Side-chain replacements in a minibinder against a DUF3109 family protein

The target is a DUF3109 family protein from Thermoprotei.

Target sequence: MSACPWYRDGFCTSPVHEVPTQDVVNKLQCLGGREVYSHCRYFREPAQVKEGGYDEFGKPFLMVHGLDRAPEIACEYVKVFKHEQGKYIAGCAVLGRFLGVHEVDTCSRFWRQCPFRRIGLSLGVQP

Starting binder sequence: SAEDAELARAVFEVMKPSLIAQKRLINEFMREYRDNYGSMSDAERREAKQNIEDLIEWLGLMMGDAIKRVGIYGTPQQLQDLLNFLIRLINSQ

Predicted starting complex, target first:
């Protein structure tokens, strides 16, 4: 049975919350499969893996951007693309470019404190 | 404003480790190229040079991201501190 991608270690990590919270966790809903959790008021669609059409993010360079697997990143500004050679790449809509592997690691762990996300939110940048 | 200056500080702090990591990668590729040049085919030499040039271009984009935001939100001193850091980074081994 699939779980909500935002349910982690007993917390809801949905981007609608300023910090992860247990206050809205409901195991019947969070663990009930996509047909159930997709109707949660705190559910947001995670970044979709795309197979092309990312010229707006610049030219990919696999040595810098290439990931062995699709990252799971809560930040609404992160876009994940499937690329050649079975690699994945991520971009940031606020920066308007692809992210290096170190930047992806930072985004996956510390997106809540990201100043670029704060700038994007304040300027109304579309996710 | 004090909020803007804090945002600029956060931009500098989040970008600093990424910039350092990118420069280290450039330095590693340059060392490998110099160490292995004599044993490389012409195609391998062209690819290694292209990789180094691409890594340098990406460092430039990353520096530009920091300069842009610290320039918009930061104080003149914060921008000067960033530029001094970037100069030291470019010259680092």
């Amino acid at each position: 049975m699939s779980a909500c991608p935002w349910y982690r270690d007993g917390f809801c990590t949905s981007p609608v919350h300023e910090v992860p919270t247990q206050d809205v966790v409901n195991k019947l809903q969070c663990l009930g499969g996509r047909e159930v959790y997709s109707h949660c008021r705190y559910f947001r669609e995670p970044a979709q893996v795309k197979e092309g059409g990312y010229d707006e993010f610049g030219k990919p360079f696999l040595m810098v951007h290439g990931l062995d697997r699709a990252p799971e990143i809560a930040c609404e500004y992160v876009k994940v693309f499937k690329h050649e050679q079975g690699k994945y790449i991520a971009g940031c809509a606020v920066l308007g470019r692809f992210l290096g592997v170190h930047e992806v690691d930072t985004c996956s762990r510390f997106w809540r404190q990201c100043p670029f996300r704060r700038i994007g939110l304040s300027l109304g940048v579309q996710p | 404003s004090a909020e803007d200056a804090e945002l600029a500080r956060a931009v500098f702090e989040v970008m600093k480790p990424s910039l350092i990591a990118q420069k280290r990668l450039i330095n590693e590729f340059m060392r490998e190229y110099r160490d292995n040049y004599g044993s490389m085919s012409d195609a391998e030499r062209r690819e290694a040079k292209q990789n180094i040039e691409d890594l340098i271009e990406w460092l430039g984009l990353m520096m530009g991201d920091a300069i842009k935001r610290v320039g918009i939100y930061g104080t003149p001193q914060q921008l000067q501190d960033l530029l001094n850091f970037l100069i030291r980074l470019i010259n680092s081994q």

All structures and binding effects described here are computed predictions, and none has been measured.

Round 1 tries A21->H/Q22->I in the binder's first helix, and the calculation strongly disfavors it. H21 rests against target H102 as the alanine does, and I22, like the glutamine, only grazes target V64. Farther off, binder L55 gains target M63 while binder V14 loses target F116. The added bulk may shift the helix, but neither replacement can be singled out.

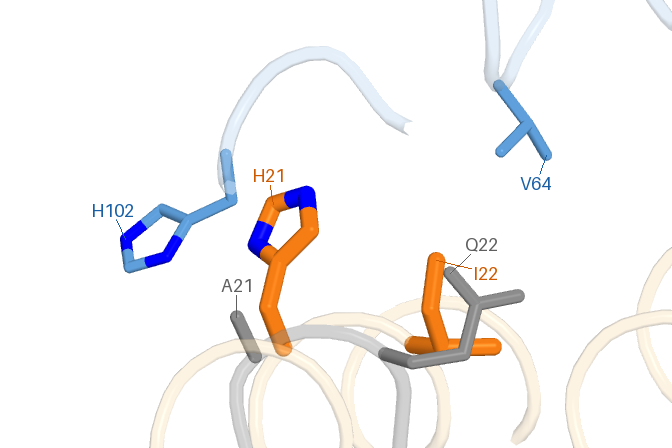
A21->H/Q22->I near target V64 and H102, with old side chains in gray, new ones in orange and target residues in blue. Dashes in these pictures mark polar contacts in a single prediction; the discussion ignores those that don't recur across predictions.

Round 2 makes L55->R in the second helix, which is predicted to be neutral. The leucine lies against target F61, whereas the arginine contacts target M63 and V64 and hydrogen-bonds to the M63 backbone. Binder E57 picks up F61, and binder F29 loses M63. The gains and losses plausibly cancel, and the starting design remains the current lead.

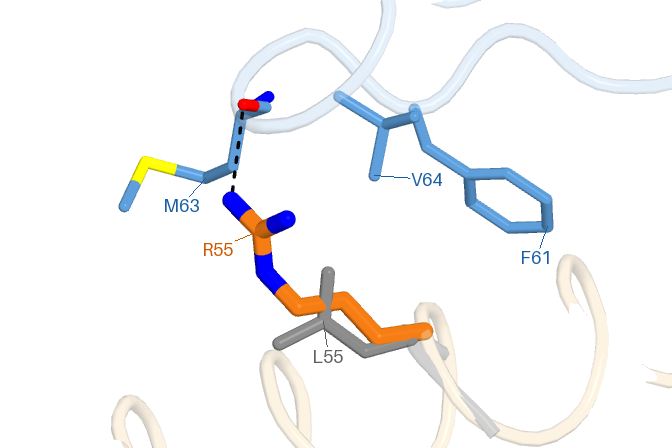
L55->R with target F61, M63 and V64.

In round 3, L7->M/N51->Q leaves the binder less likely to bind, by the model. M7 in the first helix keeps the leucine's contacts with target P115, R118 and I119, and Q51 in the second still meets target M63. Binder R69, however, loses target I119. Both new side chains are longer and more flexible, which may cost something when they reach no new partner, though their effects cannot be separated.

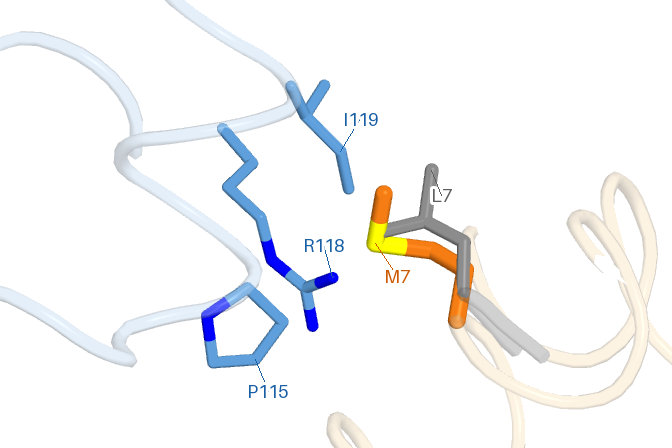
L7->M with target P115, R118 and I119.

Round 4 pairs M15->R/D65->F and is predicted to be severely damaging. In the current lead, M15 sits against target F116, while D65 touches target L95 and forms a salt bridge with target R97. The variant cannot be placed on the target with confidence, so its contacts are unknown. Putting a charge beside an aromatic ring and removing the partner of R97 are both plausible causes.

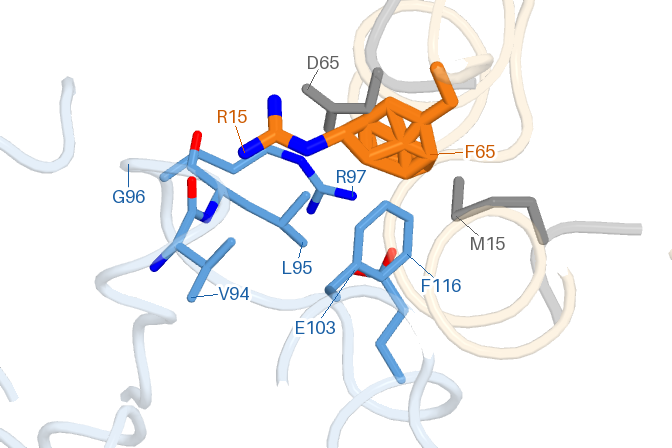
M15->R/D65->F laid onto the earlier design's pose, with target V94, L95, G96, R97, E103 and F116.

Round 5 tests Q22->L alone, and the model finds binding far less likely. Either side chain only brushes target V64. As in round 1, binder L55 gains target M63 and binder V14 loses target F116. A hydrophobic residue at 22 seems to disturb the fit while burying little of itself against the target, although the local contacts do not explain so large a penalty.

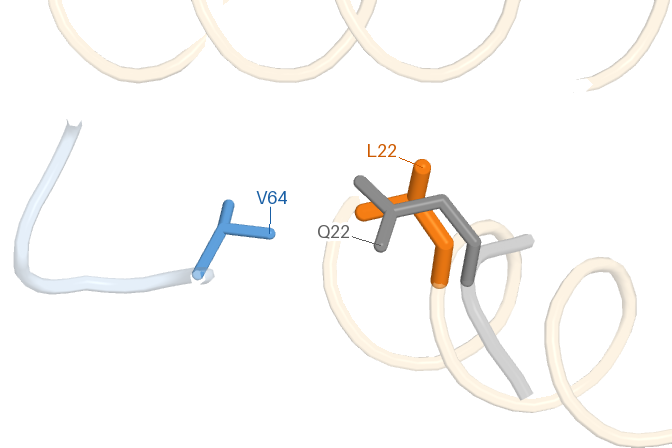
Q22->L beside target V64.

Round 6 brings A10->I/A21->D to the first helix, with a strongly deleterious predicted effect. Position 10 stays against target P115 and position 21 against target H102, but binder V14 again parts from target F116. Either the branched isoleucine or the charged aspartate could be unsettling a close approach that suits alanine.

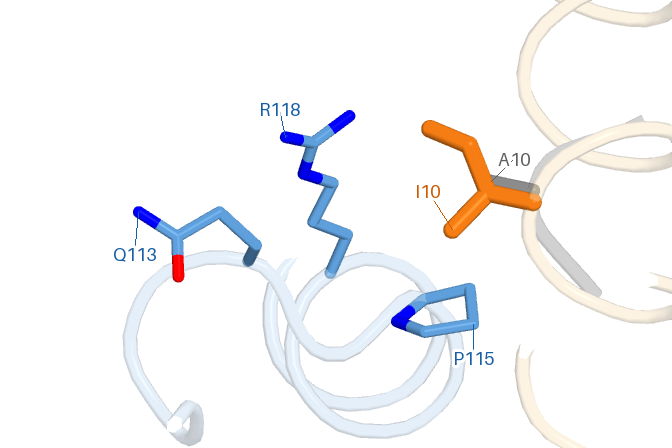
A10->I with target Q113, P115 and R118.

Round 7 combines M30->E/R69->Y, and the pair is predicted to be beneficial. Position 30, in the first helix, has no lasting contact with the target as either residue. In the second helix, R69 hydrogen-bonds to the backbone of target V94 and lies against target F116 and I119; the tyrosine gives up the hydrogen bond and keeps the nonpolar contacts. Binder L55 also gains target M63. An aromatic ring may suit the F116 and I119 surface better than a charged chain, but E30 could contribute through the binder's own fold. Both replacements are carried into the new current lead.

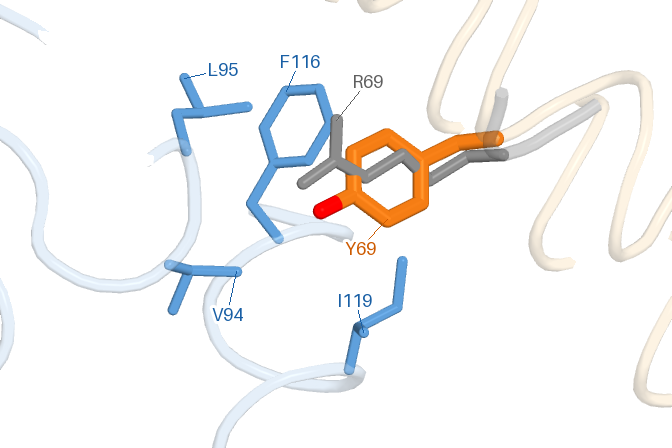
R69->Y with target V94, L95, F116 and I119.

In round 8, N51->L is heavily disfavored by the calculation. The asparagine touches target M63, and the leucine reaches both M63 and target F61. That looks like a good hydrophobic match, so the contacts do not account for the result. Together with the paired glutamine in round 3, it suggests that this position prefers the short amide.

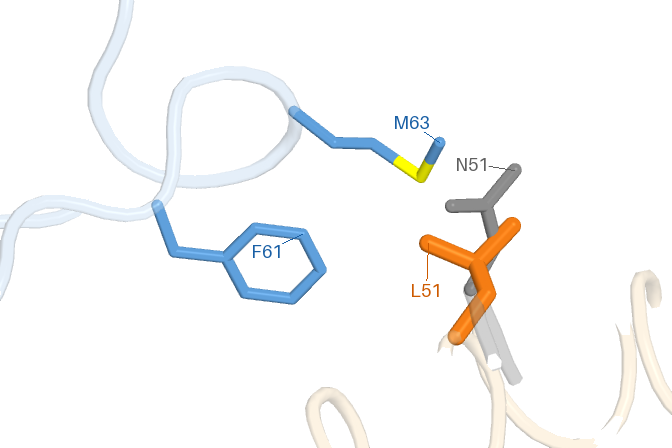
N51->L with target F61 and M63.

Round 9 introduces D65->Y/Y73->F in the second helix, leaving the design much less likely to bind, by the model. Beforehand, D65 contacts target L95 and pairs with target R97, and Y73 leans on target I119. Afterward, no reliable binding arrangement emerges. This round shares with round 4 an aromatic residue in place of D65, which points to the lost salt bridge or the added bulk, though each time a second replacement is present.

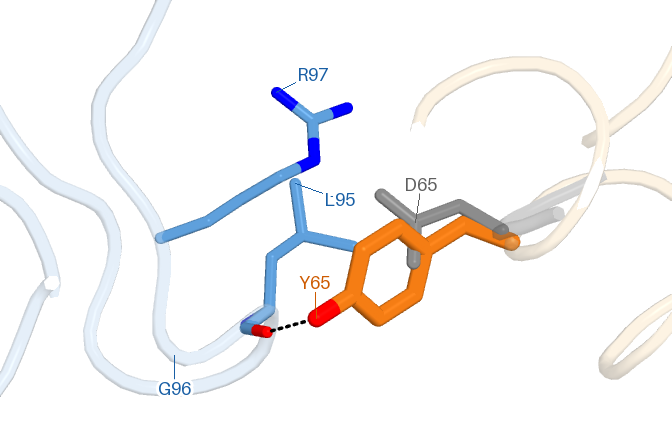
D65->Y with target L95, G96 and R97.

Round 10 makes the single replacement W58->Q, which is predicted to be advantageous. In the current lead, this second-helix tryptophan lies across target V64, H65, R97 and F98. The glutamine keeps V64 and forms hydrogen bonds with target H65, target E103 and the backbone of F98, while binder L55 gains V64. The site appears to offer polar groups that the large ring covers without satisfying, and that a slim amide can serve as both donor and acceptor. Q58 joins E30 and Y69 in the current lead.

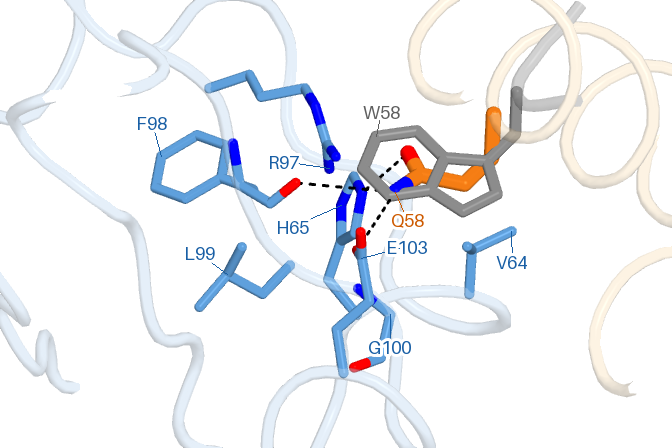
W58->Q with target V64, H65, R97, F98, L99, G100 and E103.

Round 11 tries V14->L in the first helix, and the calculation has no clear preference. The leucine retains target P115 and F116 and extends to target T106. There seems to be room for a slightly larger aliphatic residue, with no evident reward for filling it, and V14 stays.

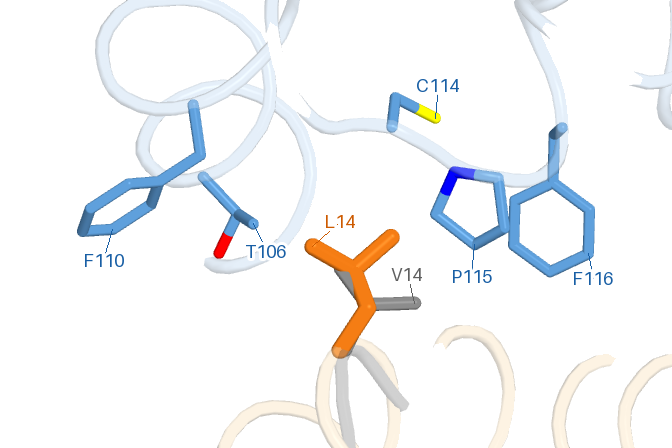
V14->L with target T106, F110, C114, P115 and F116.

For round 12, V11->Y/S18->N is predicted to be highly deleterious. Y11 keeps the valine's contacts with target P115 and F116. S18 only skims target H102, E103 and T106, whereas N18 rests on H102 and hydrogen-bonds to T106. The surroundings also rearrange: binder D4 forms a salt bridge with target R118, V14 reaches target F110, and Y69 reaches P115. Meanwhile binder L7 loses target I119, and A10 and V14 both lose P115. The larger side chains, separately or together, may push the first helix off its seat, at a cost the new contacts do not repay.

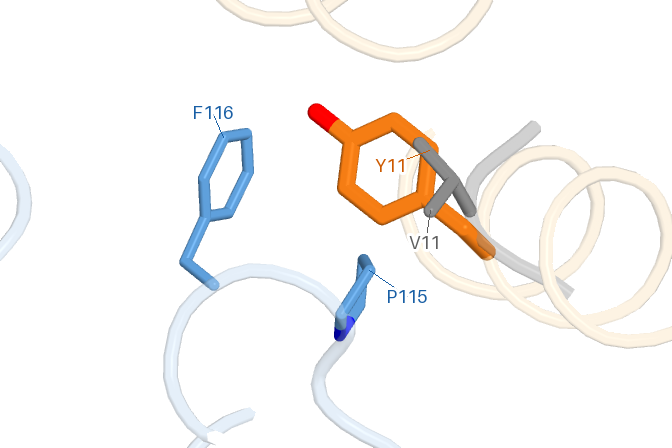
V11->Y with target P115 and F116, the old binder laid onto the new pose.

In round 13, L7->V is predicted to be tolerated. The shorter side chain lets go of target P115 and R118 and keeps only target I119. The leucine's extra reach near the start of the helix therefore seems dispensable, but shortening it offers no advantage, and L7 is kept.

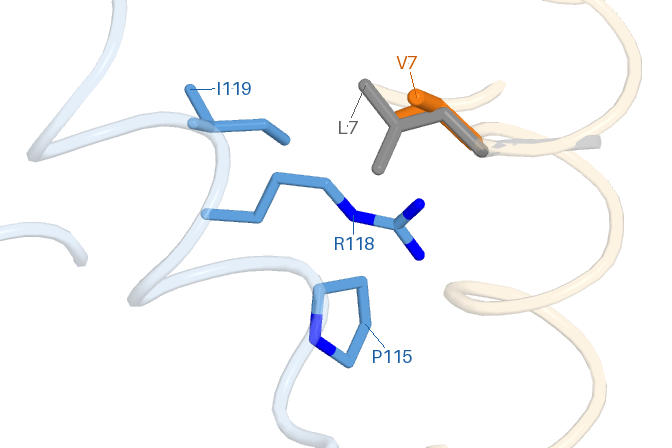
L7->V with target P115, R118 and I119.

Round 14 tests M15->L, and the design is about as likely to bind as the current lead, by the model. Leucine takes over the contact with target F116, while binder L7 loses target R118. Either nonpolar side chain appears adequate against the ring, and the methionine remains.

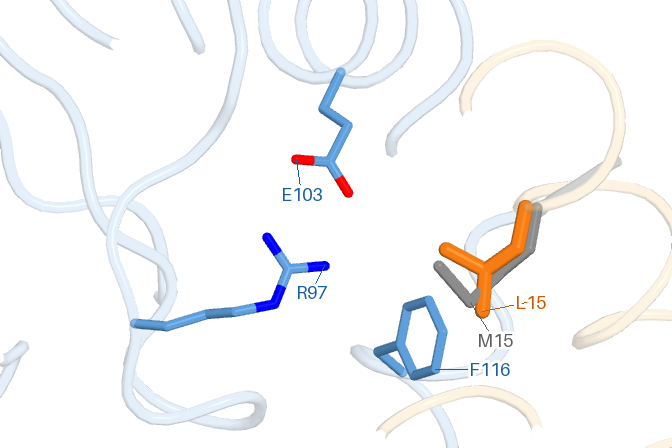
M15->L with target R97, E103 and F116.

Round 15 makes A21->S, with a neutral predicted effect, so the alanine stays. Serine meets target H102 just as alanine does. Histidine and aspartate at this position both belong to strongly disfavored pairs, which is consistent with a need for a small residue but does not prove it.

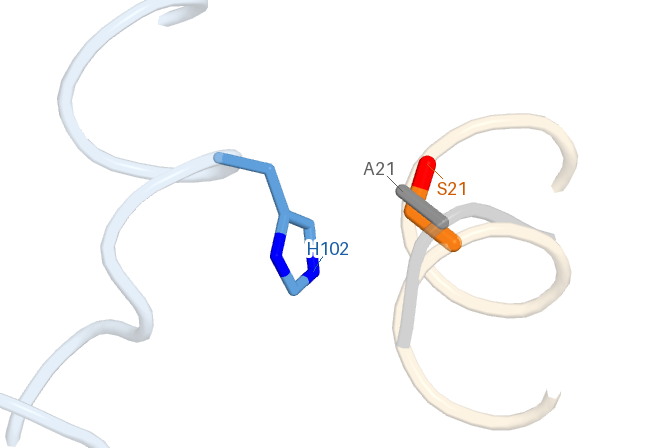
A21->S beside target H102.

In round 16, L7->V/V11->I is neither favored nor disfavored by the calculation. V7 again keeps only target I119, and I11 holds the valine's contacts with target P115 and F116. Position 11 appears to accept a modest aliphatic enlargement, a much smaller step than the tyrosine of round 12. The current lead is unchanged.

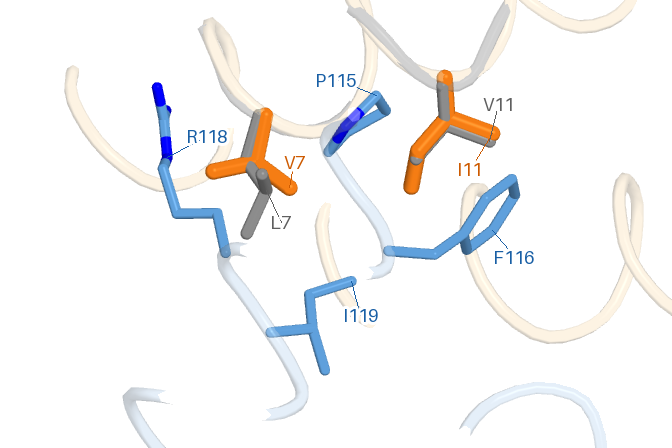
L7->V/V11->I with target P115, F116, R118 and I119.

Round 17 places L61->Y in the binder's second helix and is predicted to be neutral. The leucine hardly reaches target R97, while the tyrosine settles against it. An aromatic ring can interact well with arginine, but here the added contact brings no clear predicted gain, and it is not carried forward.

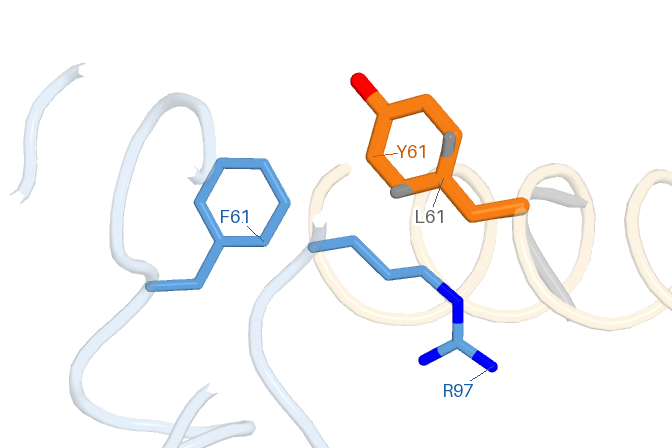
Binder L61->Y with target F61 and R97.

The best design overall is the one from round 10, carrying M30->E/W58->Q/R69->Y. By the model, it is far more likely to bind than the starting design, and its interface is predicted with confidence.

Final binder sequence: SAEDAELARAVFEVMKPSLIAQKRLINEFEREYRDNYGSMSDAERREAKQNIEDLIEQLGLMMGDAIKYVGIYGTPQQLQDLLNFLIRLINSQ

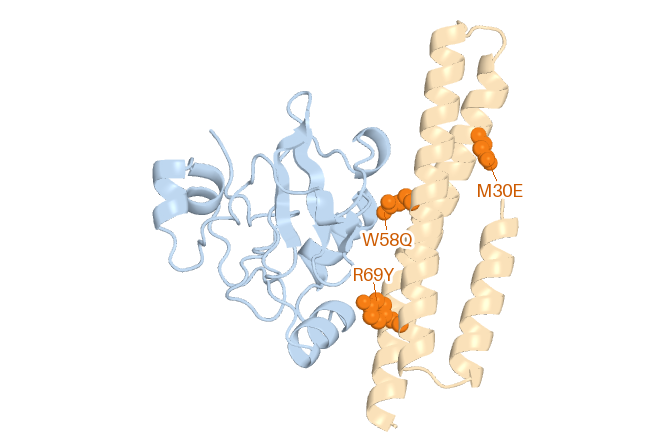
The whole final complex, with the target in pale blue, the binder in pale orange and the side chains that differ from the start as orange spheres.

The predictions favor a binder that covers the target's helical P115, F116 and I119 surface with nonpolar side chains. Binder L7, A10, V11, V14 and M15 do this from the first helix, and Y69 and Y73 from the second, with binder E6 pairing with target R118 nearby. Modest aliphatic exchanges are tolerated at 7, 11, 14 and 15. Tyrosine at 69 is favored in combination with E30.

Polar parts of the target appear to want matched partners. The clearest case is glutamine at binder position 58, hydrogen-bonding to target H65, E103 and the F98 backbone. The predictions also support keeping an acid at 65 opposite target R97, and a small residue at 21 against target H102. Around target F61, M63 and V64, binder F29, N51, D54, L55 and E57 complete the interface, with asparagine preferred at 51 and either leucine or arginine accepted at 55.

The calculations argue most directly against leucine at 22 or 51. On the less certain evidence of paired replacements, they also discourage an aromatic residue at 65, arginine at 15, and bulky residues at 10, 11 or 21. Added contacts alone are a poor guide, since several strongly disfavored variants gain some while the first helix loses part of its hold on target P115 or F116.